# Nanobody swaps against an Oceanibaculum DUF3168 domain-containing protein

Target: MEQALAAWLLAQLPVAAILGARLYPLVLPQEGQLPAATYQRIGADIEYDLDGPAGLERPLVQIDCWGSSFADARGLAGAIRDALHGYAGPMGDVTVQRIIIEREADEYEAETQLYRCGADYRISVST

Starting nanobody (numbered straight along the chain): QVQLQQSGGGLVQAGGSLRLSCAASGRTSSIYAMGWFRQAPGKEREFVGGIILSSGRITYADSVRGRFTISRDDAKATVYLQMNSLKPEDTAVYYCATLVPSSRSRFSPENQIWGQGTQVTVSS

All structures and binding outcomes here are computational predictions, and none has been measured.

## Ile52 to Leu and Phe107 to Ile

When it comes to this pair, predicted binding gets much worse. In the starting binder, CDR2's Ile52 rests against the target's helical Ala17 and Ile18, while CDR3's Phe107 covers target Pro14, Ala79, Asp82 and Ala83. Both swaps keep a hydrophobic side chain but change its shape. The mutant cannot be placed reliably, so neither swap can be singled out, and the starting design remains the parent sequence.

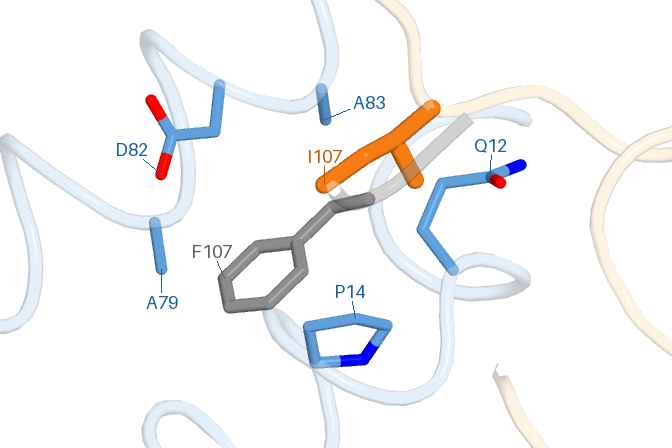
Phe107 to Ile near target Pro14, Ala79, Asp82 and Ala83, with the old side chain gray, the new one orange and target residues blue. These views use one predicted model apiece and draw its polar contacts as dashes; only those that persist from model to model count as bonds in the text.

## Leu99 to His and Phe107 to Ile

Taken together, these CDR3 swaps appear to favor binding in the model. His99 lies against the target's Pro14, as leucine did. The smaller Ile107 keeps only target Ala83, and the binder's Arg106 loses its salt bridge to target Asp82. The contacts don't explain the gain, but both swaps enter the parent sequence.

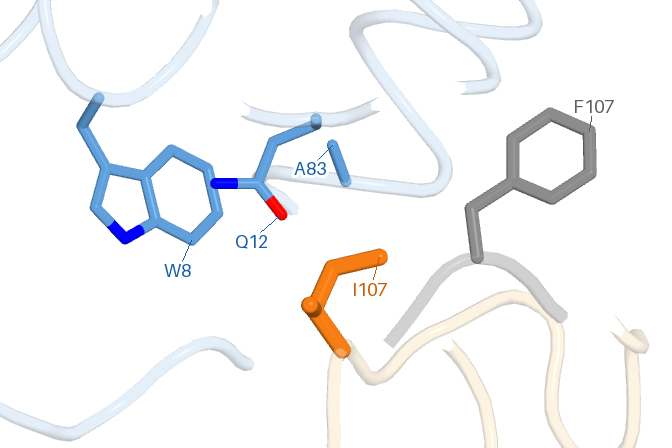
Phe107 to Ile near target Trp8, Gln12 and Ala83, with the old binder overlaid on the new pose.

## Ala97 to Asn, Thr98 to Ser and Arg106 to Ser

With these CDR3 swaps in place, the binder is predicted to bind far worse. Ala97 and Thr98 only graze the target's Leu13, and Arg106 only grazes its Asp82 and His85. No dependable pose emerges, and losing such faint contacts hardly explains that. Perhaps these residues support the loop's shape. The parent sequence stays.

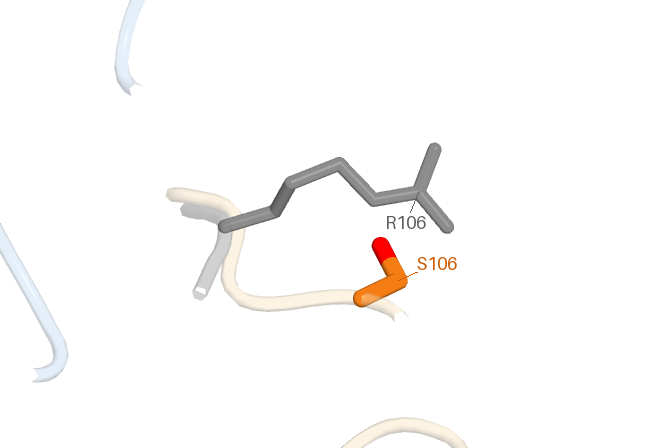
Arg106 to Ser, overlaid on the earlier pose, with no target residue close enough to draw.

## Met34 to Ser, Arg57 to Thr and His99 to Asn

For this trio, predicted binding gets worse. CDR2's Arg57 lies against the target's Ile18 and forms a salt bridge with its Asp72. Short, neutral threonine does neither, and the binder's Ile52 loses Ile18 too. Asn99 still meets target Pro14, and CDR1's Ser34 skims target Leu13 as methionine did. That makes position 57 the likeliest cause, and the mutant is dropped.

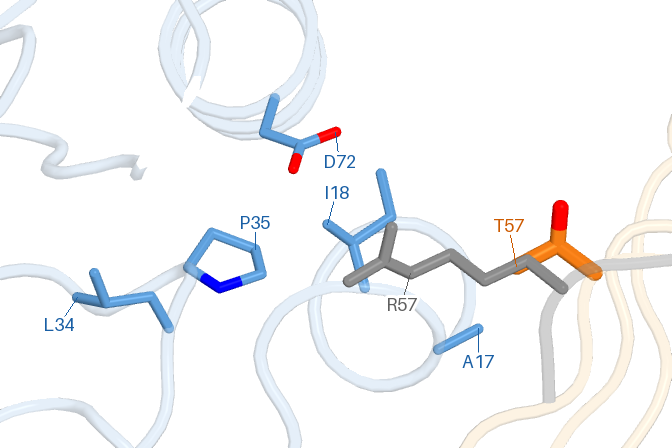
Arg57 to Thr near target Ala17, Ile18 and Asp72.

## Gly35 to Arg and Ile52 to Val

As a pair, these appear to strongly disfavor modelled binding. CDR1's Gly35 sits at the edge of the target's Leu13, where a long, charged arginine may not fit. Valine shortens the side chain that meets target Ala17 and Ile18. With no trustworthy pose, both explanations remain guesses, and neither swap is kept.

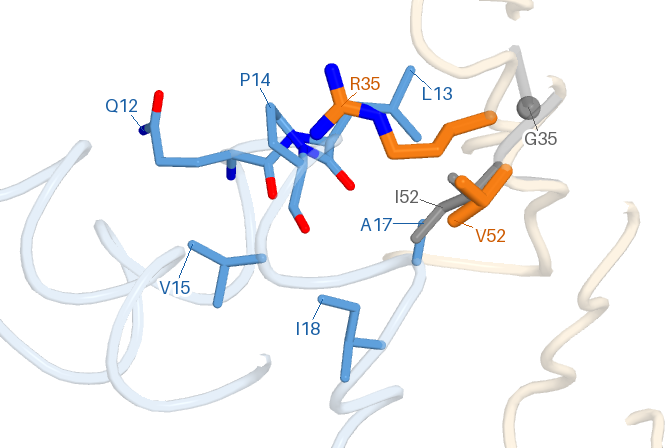
Ile52 to Val and Gly35 to Arg, overlaid on the earlier pose near target Leu13, Pro14, Ala17 and Ile18.

## Gly35 to Val and Gln112 to Met

With these two in place, the binder is expected to bind much worse. CDR3's Gln112 hydrogen-bonds to the backbone of the target's Ala11 and Leu13 and leans on Leu13. Methionine is similar in length but lacks the amide for those bonds, while valine adds bulk at position 35. The pose becomes uncertain, and the parent sequence stands.

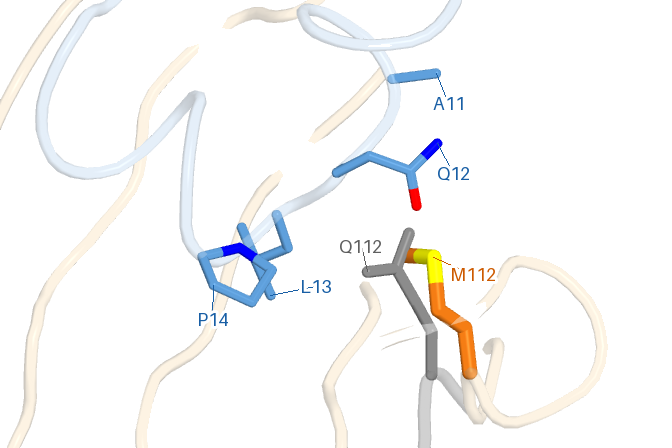
Gln112 to Met, overlaid on the earlier pose near target Ala11, Gln12 and Leu13.

## Ile52 to Phe, Thr59 to Phe and Thr98 to Phe

Here, predicted binding gets far worse. CDR2's Thr59 touches the target's Ala17 and hydrogen-bonds to its backbone, which a phenylalanine side chain cannot do. Rings at 52, beside target Ala17 and Ile18, and at 98, near target Leu13, may add crowding. The model finds no convincing placement, and all three are discarded.

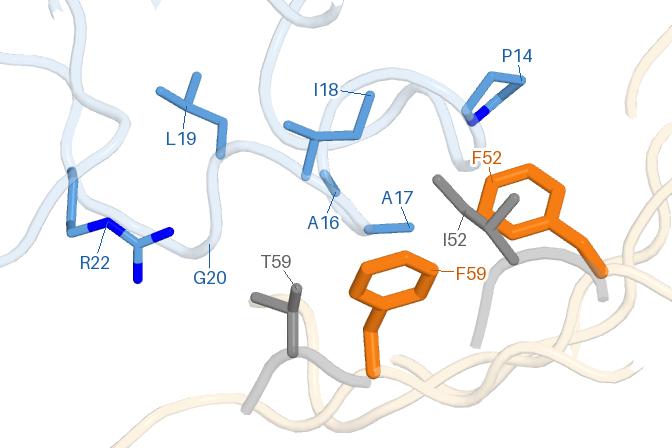
Thr59 to Phe and Ile52 to Phe near target Pro14, Ala16, Ala17 and Ile18.

## Met34 to Trp and Ile107 to Tyr

Taken together, these appear to disfavor binding in the prediction. Tyr107 trades the target's Ala83 for its Pro14 and Asp82, and the binder's Gln112 picks up target Gln12. Trp34 still only brushes target Leu13. The added contacts don't account for the decline, though tryptophan might strain the nanobody's core, where position 34 usually points. Neither swap carries forward.

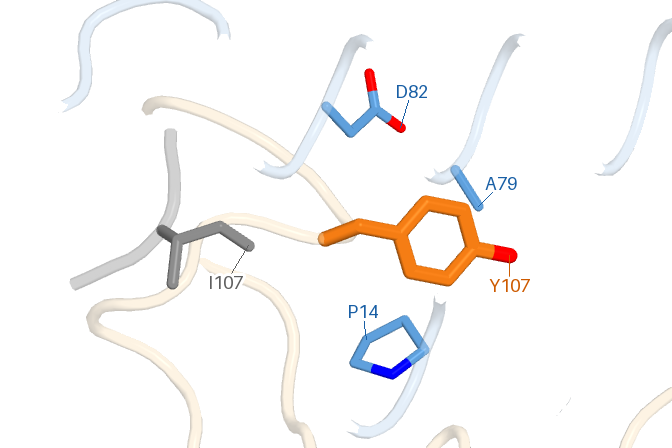
Ile107 to Tyr near target Pro14, Ala79 and Asp82, with the old binder overlaid on the new pose.

## Met34 to Ser, Arg57 to Thr and Ser105 to Gly

With these swaps in place, the binder is predicted to bind worse. Thr57 again gives up the target's Asp72 and Ile18, and the binder's Ile52 again loses Ile18. Ser34 and CDR3's Gly105 remain marginal, near target Leu13 and Asp82 respectively. Ile107 gains target Ala79, apparently too little to compensate, so the parent sequence is unchanged.

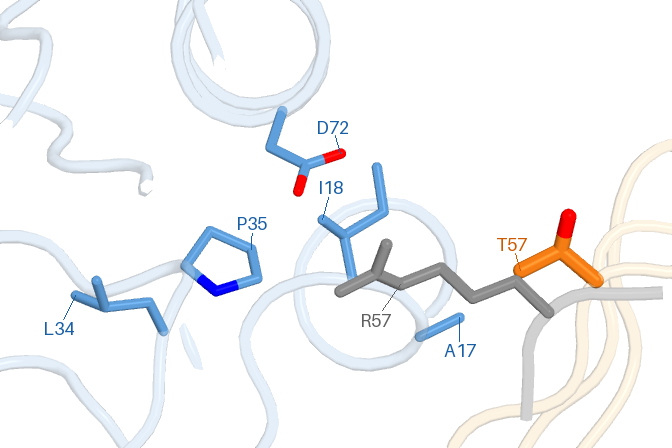
Arg57 to Thr beside target Ile18, Pro35 and Asp72.

## Arg57 to Leu and Thr98 to Arg

When it comes to these two, computed binding gets worse. Leu57 preserves the contact with the target's Ile18 but cannot pair with its Asp72. Arg98, like threonine, hardly reaches target Leu13. Alongside the Thr57 mutants, this suggests that the positive charge at 57 matters, although no mutant isolates it. Arg57 and Thr98 stay.

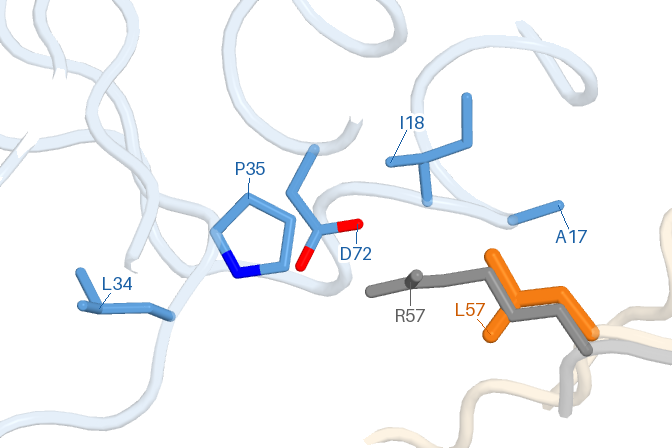
Arg57 to Leu near target Ala17, Ile18 and Asp72.

## Thr59 to Ile, His99 to Ile and Gln112 to Met

As a set, these appear to sharply disfavor predicted binding. Each makes a polar side chain hydrophobic: Thr59 at the target's Ala17, His99 at its Pro14, and Gln112 at its Ala11 and Leu13. No reliable pose results, plausibly because Ile59 and Met112 cannot offer side-chain hydrogen bonds to the target backbone. The mutant is set aside.

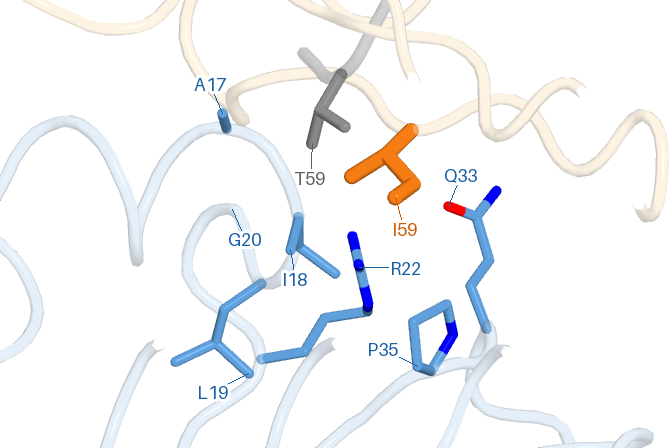
Thr59 to Ile near target Ala17, Ile18 and Gly20.

## Met34 to Ser, Ile51 to Ser and Ile52 to Leu

With this trio in place, the binder is expected to bind better. Leu52 keeps the target's Ala17 and Ile18 and also reaches its Pro14, covering more of that nonpolar helical surface. CDR2's Ser51 now grazes target Ala17, and Ser34 remains peripheral to target Leu13. The binder's Ile107 gains target Ala79, and its Gln112 gains target Gln12.

Leu52 and Ile107 fared badly together in the first mutant, so context evidently matters. His99 or the smaller residues at 34 and 51 may let the loops settle differently. All three swaps join the parent sequence.

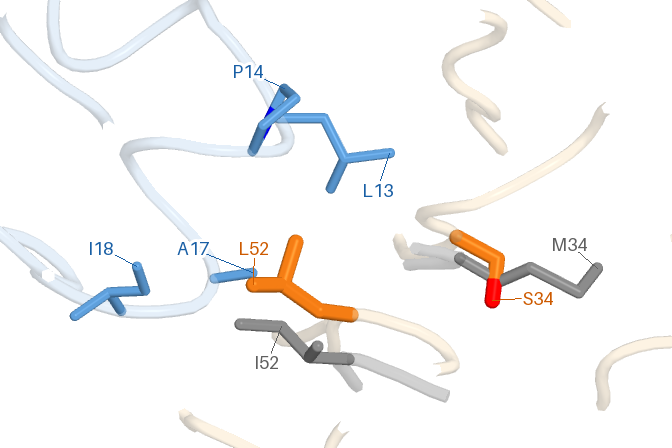
Ile52 to Leu and Met34 to Ser near target Leu13, Pro14, Ala17 and Ile18.

## Gly56 to Asp and Ser105 to Gly

For this pair, predicted binding gets better. CDR2's position 56 has no lasting target contact before or after, and 105 still just skims the target's Asp82. Elsewhere, the binder's Arg106 gains target Gly86, while framework Phe47 loses target Ala17. The effect looks indirect, perhaps because glycine's flexibility lets CDR3 adjust. Both swaps are carried forward.

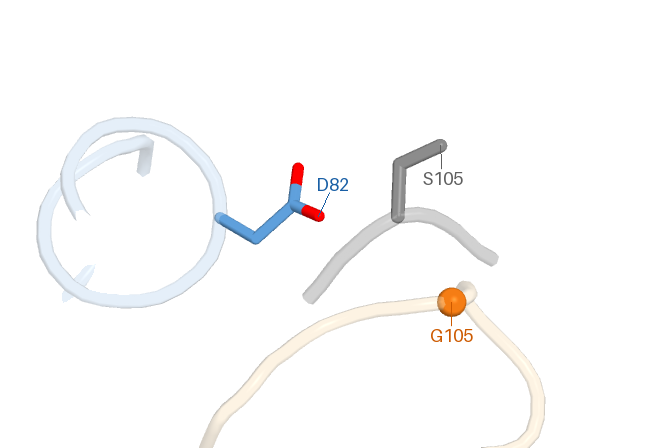
Ser105 to Gly beside target Asp82.

## Tyr32 to Val, Gly35 to Asn and Ile107 to Val

Taken together, these appear to heavily disfavor modelled binding. In the parent sequence, CDR1's Tyr32 touches the target's Pro14. Ile107 now spans target Pro14, Ala79, Asp82 and Ala83, with a backbone-to-backbone hydrogen bond to Asp82. The smaller valines may leave gaps, and Asn35 may crowd target Leu13, but the pose is too uncertain to tell. None is kept.

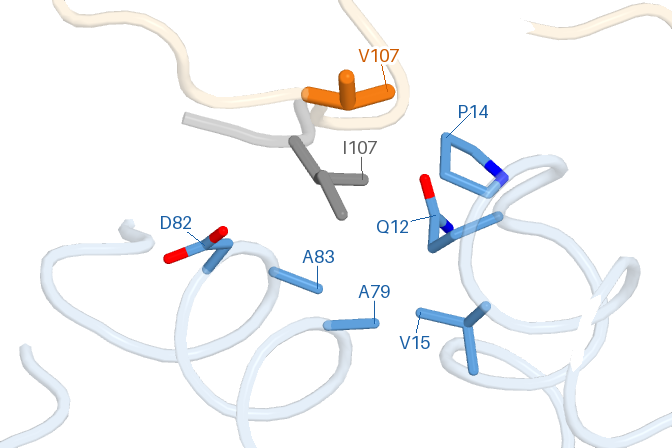
Ile107 to Val, overlaid on the earlier pose near target Pro14, Ala79, Asp82 and Ala83.

## Leu52 to Tyr, Thr59 to Ser and Pro109 to Lys

With these in place, the binder is predicted to bind much worse. Tyr52 gains a hydrogen bond to the backbone of the target's Pro14 and keeps Ile18, but loses Ala17. Ser59 preserves threonine's interactions with target Ala17. CDR3's Pro109 nestles against target Trp8 and Tyr87, whereas Lys109 meets target Pro90 instead.

The binder's Arg65 loses its hydrogen bond to target Gln33, and Arg106 loses its backbone bond to target His85 and its contact with Gly86. Removing a rigid proline from an aromatic patch is a plausible contributor. The parent sequence stays.

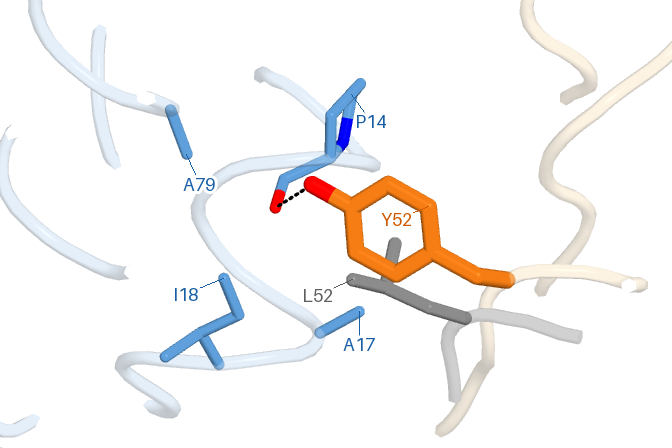
Leu52 to Tyr near target Pro14, Ala17, Ile18 and Ala79.

## Gly105 to Tyr and Gln112 to Ser

Here, computed binding gets far worse. Neither new residue holds on to the target. Serine is probably too short for glutamine's backbone bonds to target Ala11 and Leu13, and the contacts with Gln12 and Leu13 go too. The binder's Phe47 regains target Ala17 as Leu52 loses it, while Arg65 and Arg106 lose their hydrogen bonds to target Gln33 and His85. Both swaps are dropped.

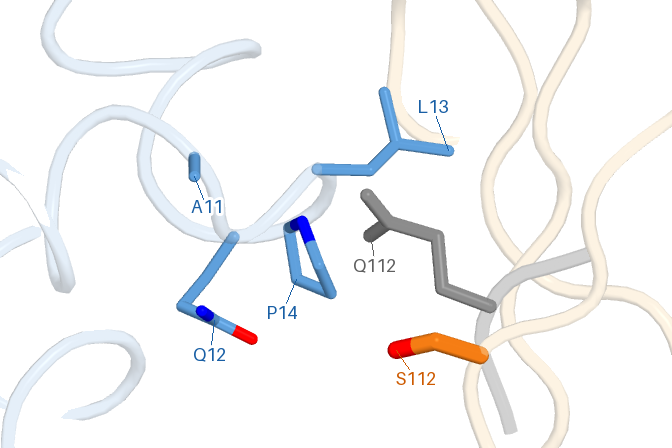
Gln112 to Ser near target Ala11, Gln12 and Leu13.

## Gly35 to Phe, Ser51 to Ala and Thr59 to Phe

As a group, these appear to strongly disfavor predicted binding. Ser51 only brushes the target's Ala17, so alanine looks the mildest change. Phe35 adds bulk near target Leu13, and Phe59 removes the hydroxyl that bonds to target Ala17. No credible pose is available to test those explanations, and the parent sequence is retained.

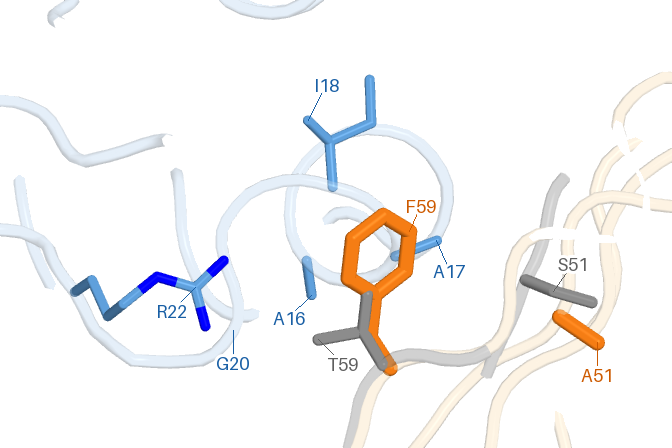
Thr59 to Phe and Ser51 to Ala, overlaid on the earlier pose near target Ala16, Ala17 and Ile18.

## What this target wants from a binder

The best design carries Ser34, Ser51, Leu52, Asp56, His99, Gly105 and Ile107. It is predicted to bind far better than the start, with a confidently modelled interface.

Final sequence: QVQLQQSGGGLVQAGGSLRLSCAASGRTSSIYASGWFRQAPGKEREFVGGSLLSSDRITYADSVRGRFTISRDDAKATVYLQMNSLKPEDTAVYYCATHVPSSRGRISPENQIWGQGTQVTVSS

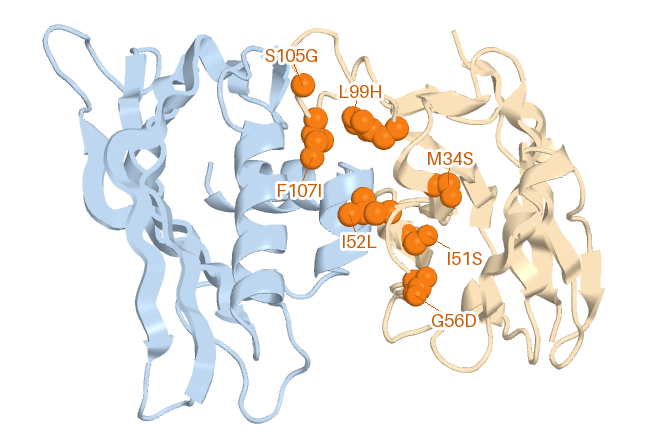
The final complex, with the target pale blue, the binder pale orange and side chains that differ from the start as orange spheres.

The predictions favor close, largely nonpolar cover for the target's Ala11 to Gly20 stretch. Binder Tyr32, Ala33, Leu52 and His99 surround target Pro14, and Leu52 extends to Ala17 and Ile18. Framework Phe37 meets target Ala11 and Leu13, while Phe47 meets Ala16 and Gly20. In CDR3, aliphatic Ile107 suits the target's Ala79, Asp82 and Ala83, and Pro109 suits its Trp8 and Tyr87.

They also favor well-placed polar groups: a small hydroxyl side chain at 59 for target Ala17's backbone, glutamine at 112 for the backbone of target Ala11 and Leu13, and positively charged Arg57 for target Asp72. Binder Arg106 hydrogen-bonds to the backbone of target His85 and Gly86, and Arg65 bonds to target Gln33 despite the nearby like charge of target Arg22.

The predictions argue against replacing Gly35, putting aromatics at 52, making 59 hydrophobic, or giving up Arg57, Pro109 or Gln112. Every mutant combines swaps, so these preferences are inferences, strongest where a pattern repeats.